Redesigning an antibody against a PepSY domain protein

The target is a bacterial PepSY domain-containing protein, with this sequence: MPLARTSALAFALAVSAGPALAQMACLSPAERRSAIADGQAIPLSQAQRALRAEHRGEVINARLCRAGNQLVYLLTVVARHGKVVRVRIDATNGQIVQVR

The starting antibody Fv, numbered sequentially along each chain, was: VH: DVQLQESGPGLVKPSQSLSLTCSVTGYSRNKYFLRNWIRQFPGNKLEWMGYIVSEGETYYNPSLKNRVSITRDTSKNQFFLKLNSVTAEDTARYYCTRVYRNVMYWGQGTLVTVSA VL: DIVMTQSQKFMSTSVGDRVSITCKASQNIGYSLAWYQQKPGQSPKLLIYSASNRYTGVPDRFTGSGSGTDFTLTINNMKSEDLADYFCQQGSAVPQTFGAGTKLELK

Structure prediction before any mutation:
Amino acid sequence: MPLARTSALAFALAVSAGPALAQMACLSPAERRSAIADGQAIPLSQAQRALRAEHRGEVINARLCRAGNQLVYLLTVVARHGKVVRVRIDATNGQIVQVR
Amino acid sequence: DVQLQESGPGLVKPSQSLSLTCSVTGYSRNKYFLRNWIRQFPGNKLEWMGYIVSEGETYYNPSLKNRVSITRDTSKNQFFLKLNSVTAEDTARYYCTRVYRNVMYWGQGTLVTVSA
Amino acid sequence: DIVMTQSQKFMSTSVGDRVSITCKASQNIGYSLAWYQQKPGQSPKLLIYSASNRYTGVPDRFTGSGSGTDFTLTINNMKSEDLADYFCQQGSAVPQTFGAGTKLELK
């Protein structure tokens, strides 16, 4: 019988990016302090300097997470006019990896 | 200087489990690093199999369909790979690696052949 | 999974040449890209991490460039010891993935 066709819908549901990217293991504040003391990550205050002129605003949330084999700071920044910007920063050197 | 060395049987029969040990030697005070297993097939294709983070959580390649487990013994500075239900398609050179500050350090690799 | 494509499987070159090996990611990986050199019977050796940072001891003639989806490893003044396979690897997401490799050969 049948047929078949069905495969047409898998595309719409299976590969939405959102939950799959949640495979980051984020560190607790105590783990973050230990990673900094171990030299795995630079202090958050140093990483924030990379946000200077291009993404000025208030950092309302900051987490240290592992994305793949990379340790990153994930920052949520509220700009002056209320726009929310999410920034991924390489935790070893402060380089901005991604902005959205 | 830290060195990684794989050890274990070089020949495994189909349907059995492949078990490997990575022994880490040399001086290191660091405790926050990733411990990975990566394999290289005939024809040079590289496949990441999984890693275990310093807190003990594990992450595996879905392509291995839950056949893989990675564990560690921090008192002996070792970590381990177990791959269940092997077939000839699992014949490869197996590497243990560690990642610290975006840099991956590789062991020598050990060839594992799956054959009757 | 993030697919890493090295479109050139083989490249013919001569000593002294400038060689460029490309790698393309199927989605934006920022700077989370490493380059490895591998010779027969050896493990991969790290050349470049984070797209452009040379690993300790790697000669200046190796440079990495690019971000996002398009990356290049450049070898200036190619030497005979540079004949090897070259692989790119993304480290942005699990599963971590590798390019299929580019083999440098003498003309």
């Amino acid at each position: 019988m049948p047929l078949a066709r069905t495969s047409a819908l898998a595309f719409a549901l299976a590969v939405s990016a959102g939950p799959a990217l949640a495979q980051m293991a984020c560190l607790s504040p105590a783990e973050r302090r230990s990673a900094i003391a171990d030299g795995q990550a630079i202090p958050l205050s140093q990483a924030q300097r990379a946000l200077r002129a291009e993404h000025r605003g208030e950092v309302i949330n900051a987490r240290l997470c592992r994305a793949g084999n990379q340790l990153v700071y994930l920052l949520t920044v509220v700009a002056r006019h209320g726009k929310v910007v999410r920034v991924r920063i390489d935790a070893t050197n402060g380089q901005i990896v991604q902005v959205r | 200087d830290v060195q990684l060395q794989e050890s274990g049987p070089g020949l495994v029969k189909p349907s059995q489990s492949l078990s490997l040990t990575c022994s880490v030697t040399g001086y290191s005070r660091n405790k926050y690093f990733l411990r990975n297993w990566i394999r290289q097939f005939p024809g040079n294709k590289l496949e990441w199999m999984g890693y275990i983070v310093s807190e003990g959580e594990t992450y595996y390649n879905p392509s291995l369909k839950n056949r893989v487990s990675i564990t560690r013994d921090t008192s002996k500075n070792q970590f381990f790979l177990k791959l269940n239900s092997v077939t000839a398609e699992d014949t490869a050179r197996y590497y243990c690696t560690r990642v610290y500050r975006n840099v991956m350090y590789w062991g020598q690799g050990t060839l594992v052949t799956v054959s009757a | 999974d993030i697919v890493m494509t090295q479109s050139q499987k083989f490249m013919s070159t001569s000593v002294g040449d400038r060689v460029s090996i490309t790698c393309k990611a199927s989605q934006n990986i920022g700077y989370s890209l490493a380059w490895y050199q591998q010779k027969p019977g050896q493990s991969p050796k790290l050349l470049i991490y984070s797209a452009s940072n040379r690993y300790t001891g790697v000669p200046d003639r190796f440079t990495g460039s690019g971000s996002g989806t398009d990356f290049t490893l450049t070898i200036n003044n190619m030497k005979s010891e540079d004949l090897a396979d070259y692989f790119c690897q993304q480290g942005s997401a699990v599963p971590q993935t590798f390019g299929a490799g580019t083999k440098l050969e003498l003309k």

Every structure and outcome described here is a computed prediction, and none comes from a binding experiment.

The first step swapped VH R101Y in CDR-H3, and it ranked far worse than the starting design. VH Arg101 had hydrogen-bonded to the backbone of the target's Gly39 and Thr92 while resting against Gln40 and Thr92. With tyrosine, the complex could not be modelled reliably. Arginine's long side chain ends in several hydrogen-bond donors, and a single hydroxyl probably could not bridge the same two loops.

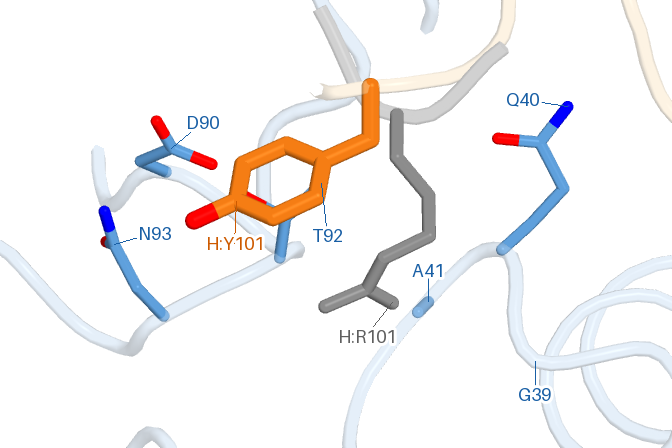
VH R101Y overlaid on the earlier pose near target Gly39, Gln40 and Thr92, with the old side chain gray, the new one orange and target residues blue. Only one of the repeated predictions is pictured each time, with dashes for its possible hydrogen bonds; the text counts only contacts that most of the models share.

Next door, VH Y100L ranked worse. The tyrosine had lain against the target's Gln40 and made a hydrogen bond to the backbone of Asp38. No dependable pose emerged for leucine, which may have lacked the broad, flat face that a ring offers to this surface.

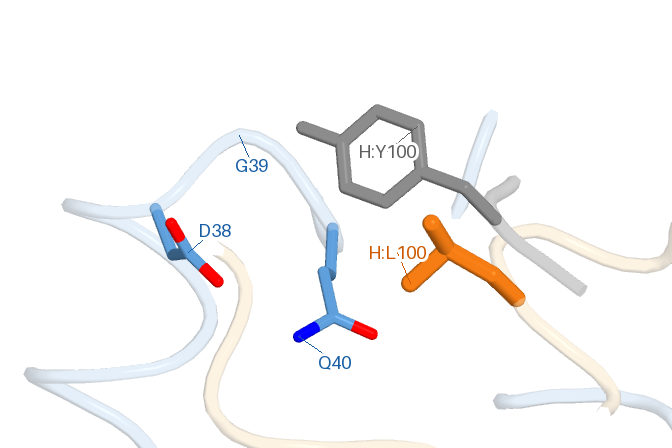
VH Y100L beside target Asp38, Gly39 and Gln40.

Pairing VH R101D with VL S50P gave a far worse ranking and an uncertain binding mode. Aspartate is short and negative, a poor stand-in for an arginine donating hydrogen bonds to backbone carbonyls. VL Ser50 had only grazed the target's Asp90, though proline could have distorted CDR-L2. The two effects could not be separated.

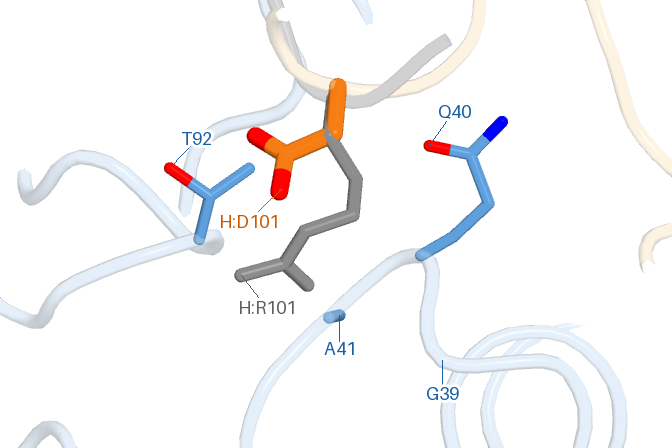
VH R101D overlaid on the earlier pose, with target Gly39, Gln40 and Thr92.

The fourth step combined VH F33V and VL V94F, and ranked worse. VH Phe33 had just brushed the target's Gln40, while VL Val94 had sat against Gln23. Shrinking the first might have loosened CDR-H1, and enlarging the second might have crowded CDR-L3, but the model was too uncertain to tell.

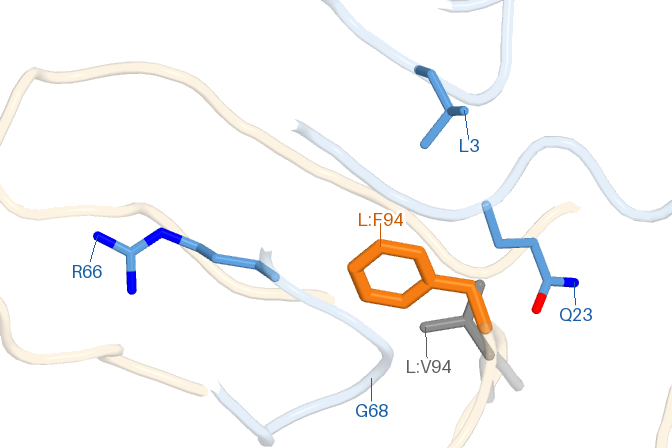
VL V94F with target Gln23, Arg66 and Gly68.

VH Y100M also ranked worse than the incumbent, the best design so far, which was still the original. There was no reliable pose to show what became of the tyrosine's contacts with target Asp38 and Gln40. Flexible methionine had fared like branched leucine, suggesting that hydrophobicity without a ring was not enough here.

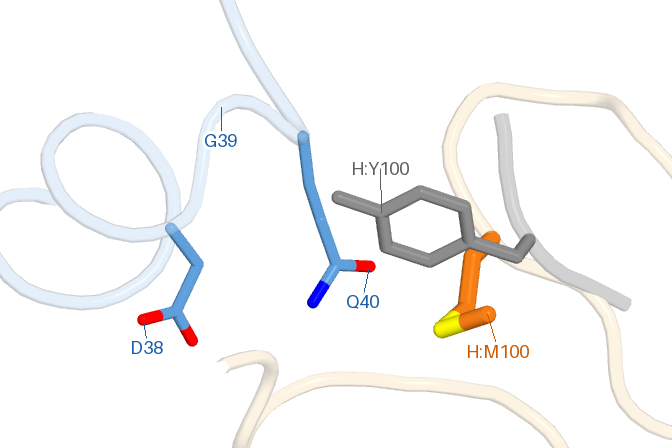
VH Y100M next to target Asp38, Gly39 and Gln40.

With VH V99T, the ranking stayed about level. Valine and threonine have nearly the same shape, and both rested against the target's Asn69. The added hydroxyl found no hydrogen bond to the target, and the incumbent kept its valine.

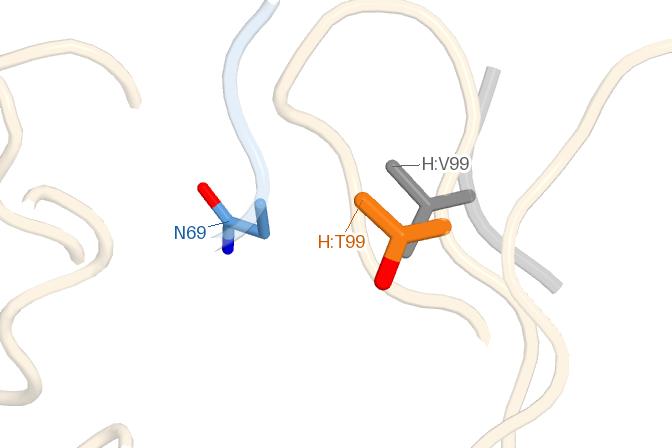
VH V99T and target Asn69.

In CDR-H2, VH V53L ranked worse. The valine had no consistent contact with the target, and the leucine variant could not be placed with confidence, so the contacts did not explain the loss.

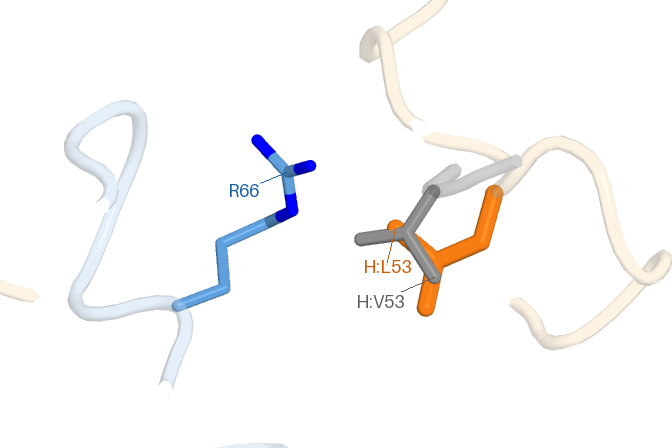
VH V53L near target Arg66.

Step eight made two swaps, VH Y32M and VL S92E, and the pair ranked worse. VH Tyr32 had leaned on the target's Ser34 and Asp38, with a backbone hydrogen bond to Gln40. VL Ser92 had lightly touched Ala67, Gly68 and Arg88. The new pose was unreliable, and this step alone could not assign the loss to either swap.

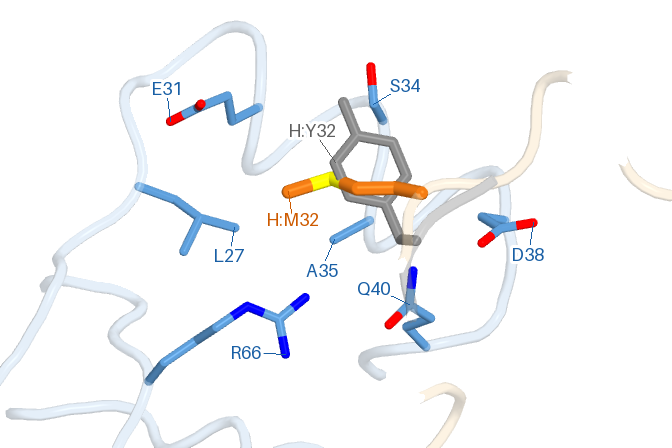
VH Y32M among target Ser34, Ala35, Asp38 and Gln40.

A far worse ranking followed VL S92K. The serine's glancing contacts had included the target's Arg88, so lysine would have brought one positive charge toward another. Repulsion was a plausible cause, although no trustworthy pose was available to confirm it.

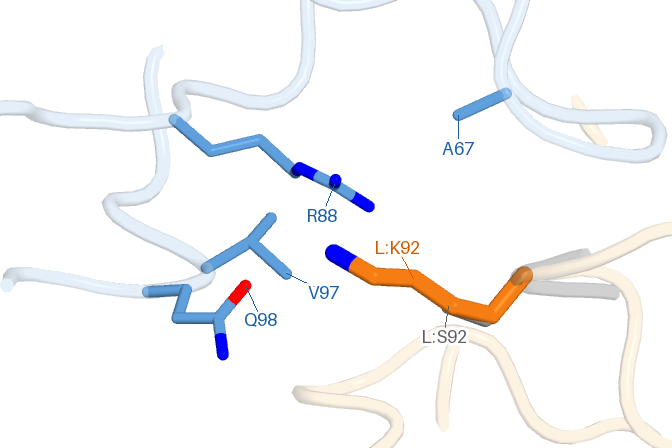
VL S92K overlaid on the earlier pose, with target Ala67, Arg88 and Gln98.

VH Y59I together with VH R101I ranked far worse, again without a settled pose. VH Tyr59 had rested on the target's Ala25, and VH Arg101 had linked Gly39 and Thr92. An isoleucine side chain cannot hydrogen-bond, so losing the arginine was the likelier cause, but the tyrosine swap may have contributed.

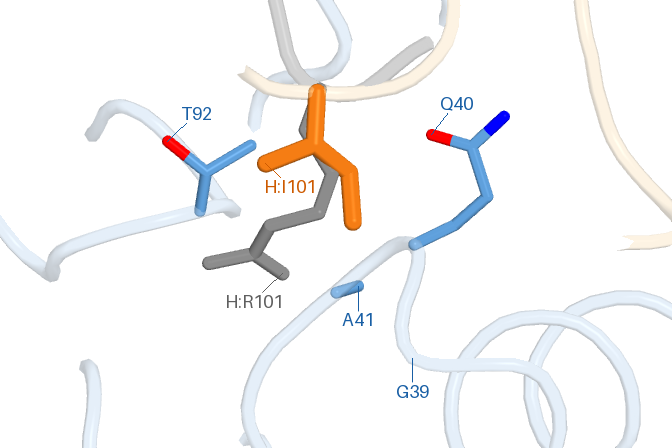
VH R101I overlaid on the earlier pose, close to target Gly39, Gln40 and Thr92.

The next swap, VL S32H in CDR-L1, ranked far worse. The serine had made a hydrogen bond to the target's Gln70, and the histidine variant yielded no convincing complex. Histidine can form hydrogen bonds too, so the trouble was probably the bulk or geometry of its ring in a space suited to serine.

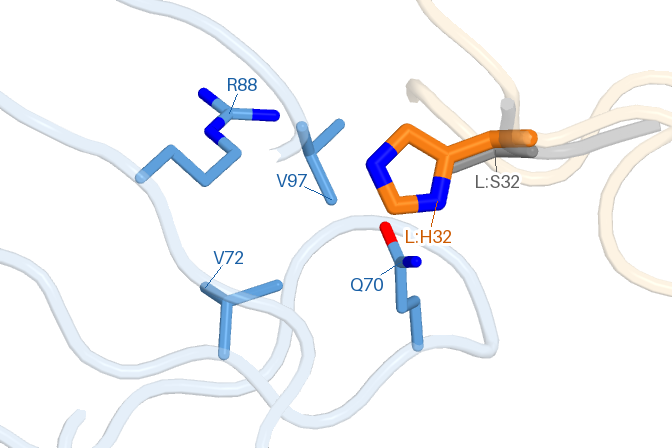
VL S32H overlaid on the earlier pose, with target Gln70, Val72 and Arg88.

On its own, VH R101L ranked far worse and left the pose unresolved. Leucine could mimic part of arginine's hydrocarbon stem, but not its bonds to the backbone of target Gly39 and Thr92. Aromatic, acidic and aliphatic replacements had now all accompanied large losses, pointing to the arginine's reach and polar tip as what mattered.

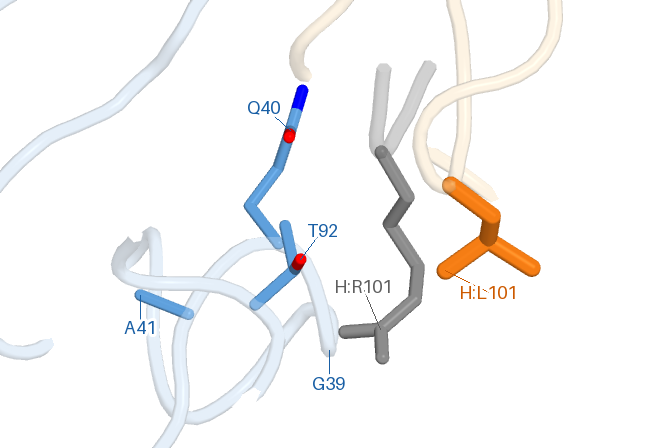
VH R101L overlaid on the earlier pose, beside target Gly39, Gln40 and Thr92.

Step thirteen tried VH Y32M alone. It ranked better and became the incumbent. The contacts did not readily explain why: methionine gave up the tyrosine's contacts with target Ser34 and Asp38, and only skimmed Gln40. Elsewhere, VH Val53 came to rest on the target's Arg66 and VH Arg101 stopped leaning on Gln40, so a more flexible side chain may have let the antibody settle differently. The result also implied that adding VL S92E had been the liability in step eight, at least in that background.

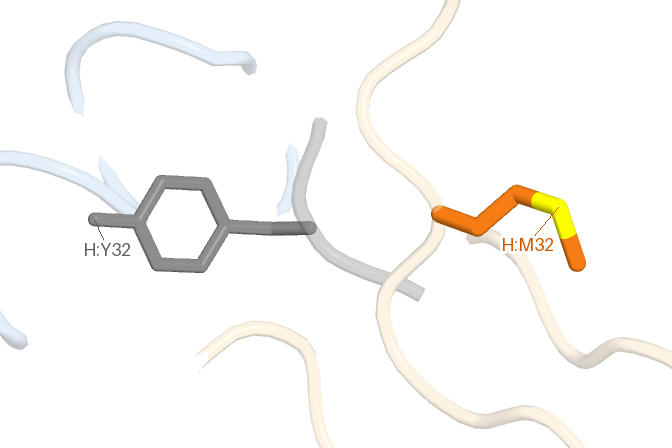
VH Y32M, with the previous binder overlaid on the new pose and no target residue near enough to be drawn.

Adding VL Q96L in CDR-L3 produced a design that ranked better still, and it was carried forward. Glutamine had lain against the target's Asn69, whereas leucine covered both Gly68 and Asn69. The glutamine had made no hydrogen bond to the target, so a nonpolar side chain plausibly fitted this loop with less cost from burying a polar group. The contact between VH Val53 and target Arg66 disappeared.

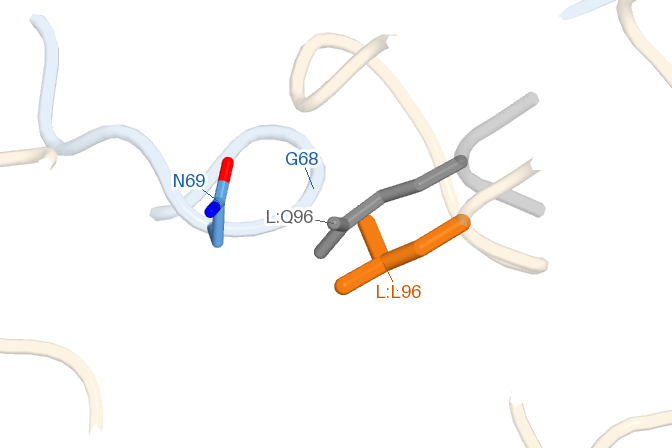
VL Q96L with target Gly68 and Asn69.

VL Y31R ranked neither better nor worse to any clear degree. The tyrosine had touched the target's Gln95, and arginine lay against Val97 instead. VH Asn30 and VH Val53 picked up contacts with target Asp38 and Arg66, respectively. These extra contacts brought no evident benefit, and the tyrosine stayed.

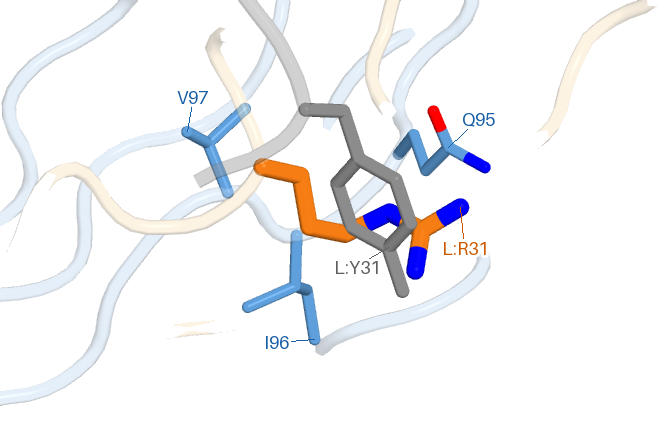
VL Y31R alongside target Gln95, Ile96 and Val97.

The following step joined VH Y100F to VL S92E. This pair ranked better, and both swaps entered the incumbent. At VH position 100, phenylalanine lost the hydrogen bonds that tyrosine had by then been making to the backbone of target Asp38 and Gly39, but its ring lay against Gly39 and Gln40. At VL position 92, glutamate kept a backbone hydrogen bond that the serine had acquired with target Gly68, and added a hydrogen bond to Gln70 and a salt bridge to Arg88. VH Val53 regained target Arg66, while VH Met32 lost contacts it had meanwhile formed with Asp38.

Neither swap was tested alone, so neither could take the credit. Still, the outcome fitted a preference for a ring at VH 100 and for a negative over a positive charge near target Arg88. Since the same glutamate had hurt in step eight, its value seemed to depend on its neighbours, perhaps VL Leu96 or VH Phe100.

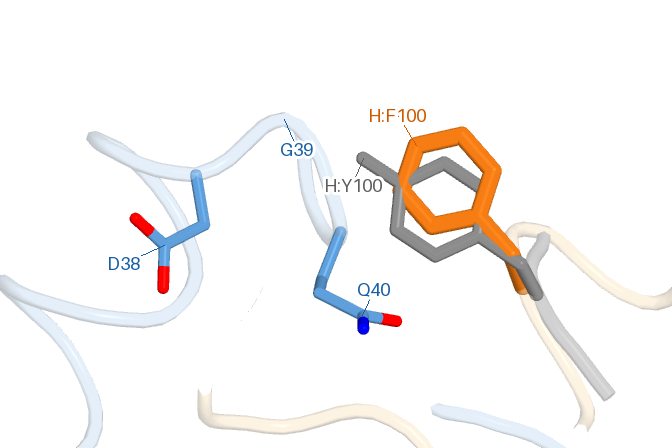
VH Y100F beside target Asp38, Gly39 and Gln40.

Then came VL G30L in CDR-L1, which ranked better and was kept. Glycine, with no side chain, had made no lasting contact with the target. Leucine reached the strand residues Arg88 and Gln98. Both are polar at their tips but have hydrocarbon stems, which probably gave the leucine a useful surface to cover.

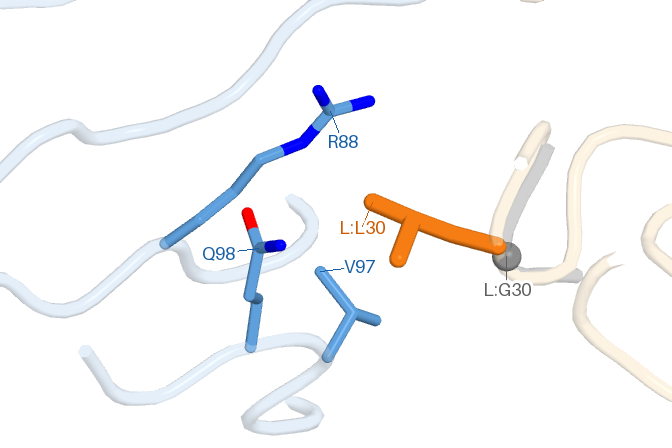
VL G30L with target Arg88, Val97 and Gln98.

That design was the best overall. It carried VH Y32M and Y100F with VL G30L, S92E and Q96L, ranked far better than the start, and had a confidently predicted interface. In this model, VH Met32 lay against target Ala35, Asp38 and Gln40, with backbone hydrogen bonds to the last two.

The final sequences were: VH: DVQLQESGPGLVKPSQSLSLTCSVTGYSRNKMFLRNWIRQFPGNKLEWMGYIVSEGETYYNPSLKNRVSITRDTSKNQFFLKLNSVTAEDTARYYCTRVFRNVMYWGQGTLVTVSA VL: DIVMTQSQKFMSTSVGDRVSITCKASQNILYSLAWYQQKPGQSPKLLIYSASNRYTGVPDRFTGSGSGTDFTLTINNMKSEDLADYFCQQGEAVPLTFGAGTKLELK

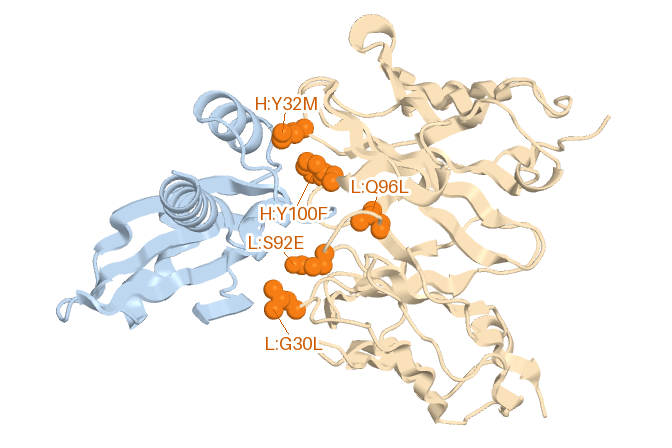
The whole final complex, with the target pale blue, the binder pale orange and side chains that differ from the start as orange spheres.

For this target, the predictions favored keeping two polar anchors: VH Arg101, reaching the backbone of target Gly39 and Thr92, and a small VL Ser32, hydrogen-bonded to Gln70. Beside the arginine, they favored an aromatic ring at VH 100 against target Gly39 and Gln40, with no apparent need for its hydroxyl in the final setting. Methionine was preferred to tyrosine at VH 32, leucine at VL 96 suited the target's Gly68 and Asn69 loop, and leucine at VL 30 suited Arg88 and Gln98. Glutamate at VL 92 paired with target Arg88, but was favored only alongside other swaps. VH 99 and VL 31 each tolerated the one alternative tried.

The predictions argued against replacing VH Arg101, putting leucine or methionine at VH 100, enlarging VL Ser32 to histidine or VH Val53 to leucine, and bringing lysine to VL 92 near the target's Arg88. Overall, they favored preserving the anchoring hydrogen bonds and adding nonpolar contact around them.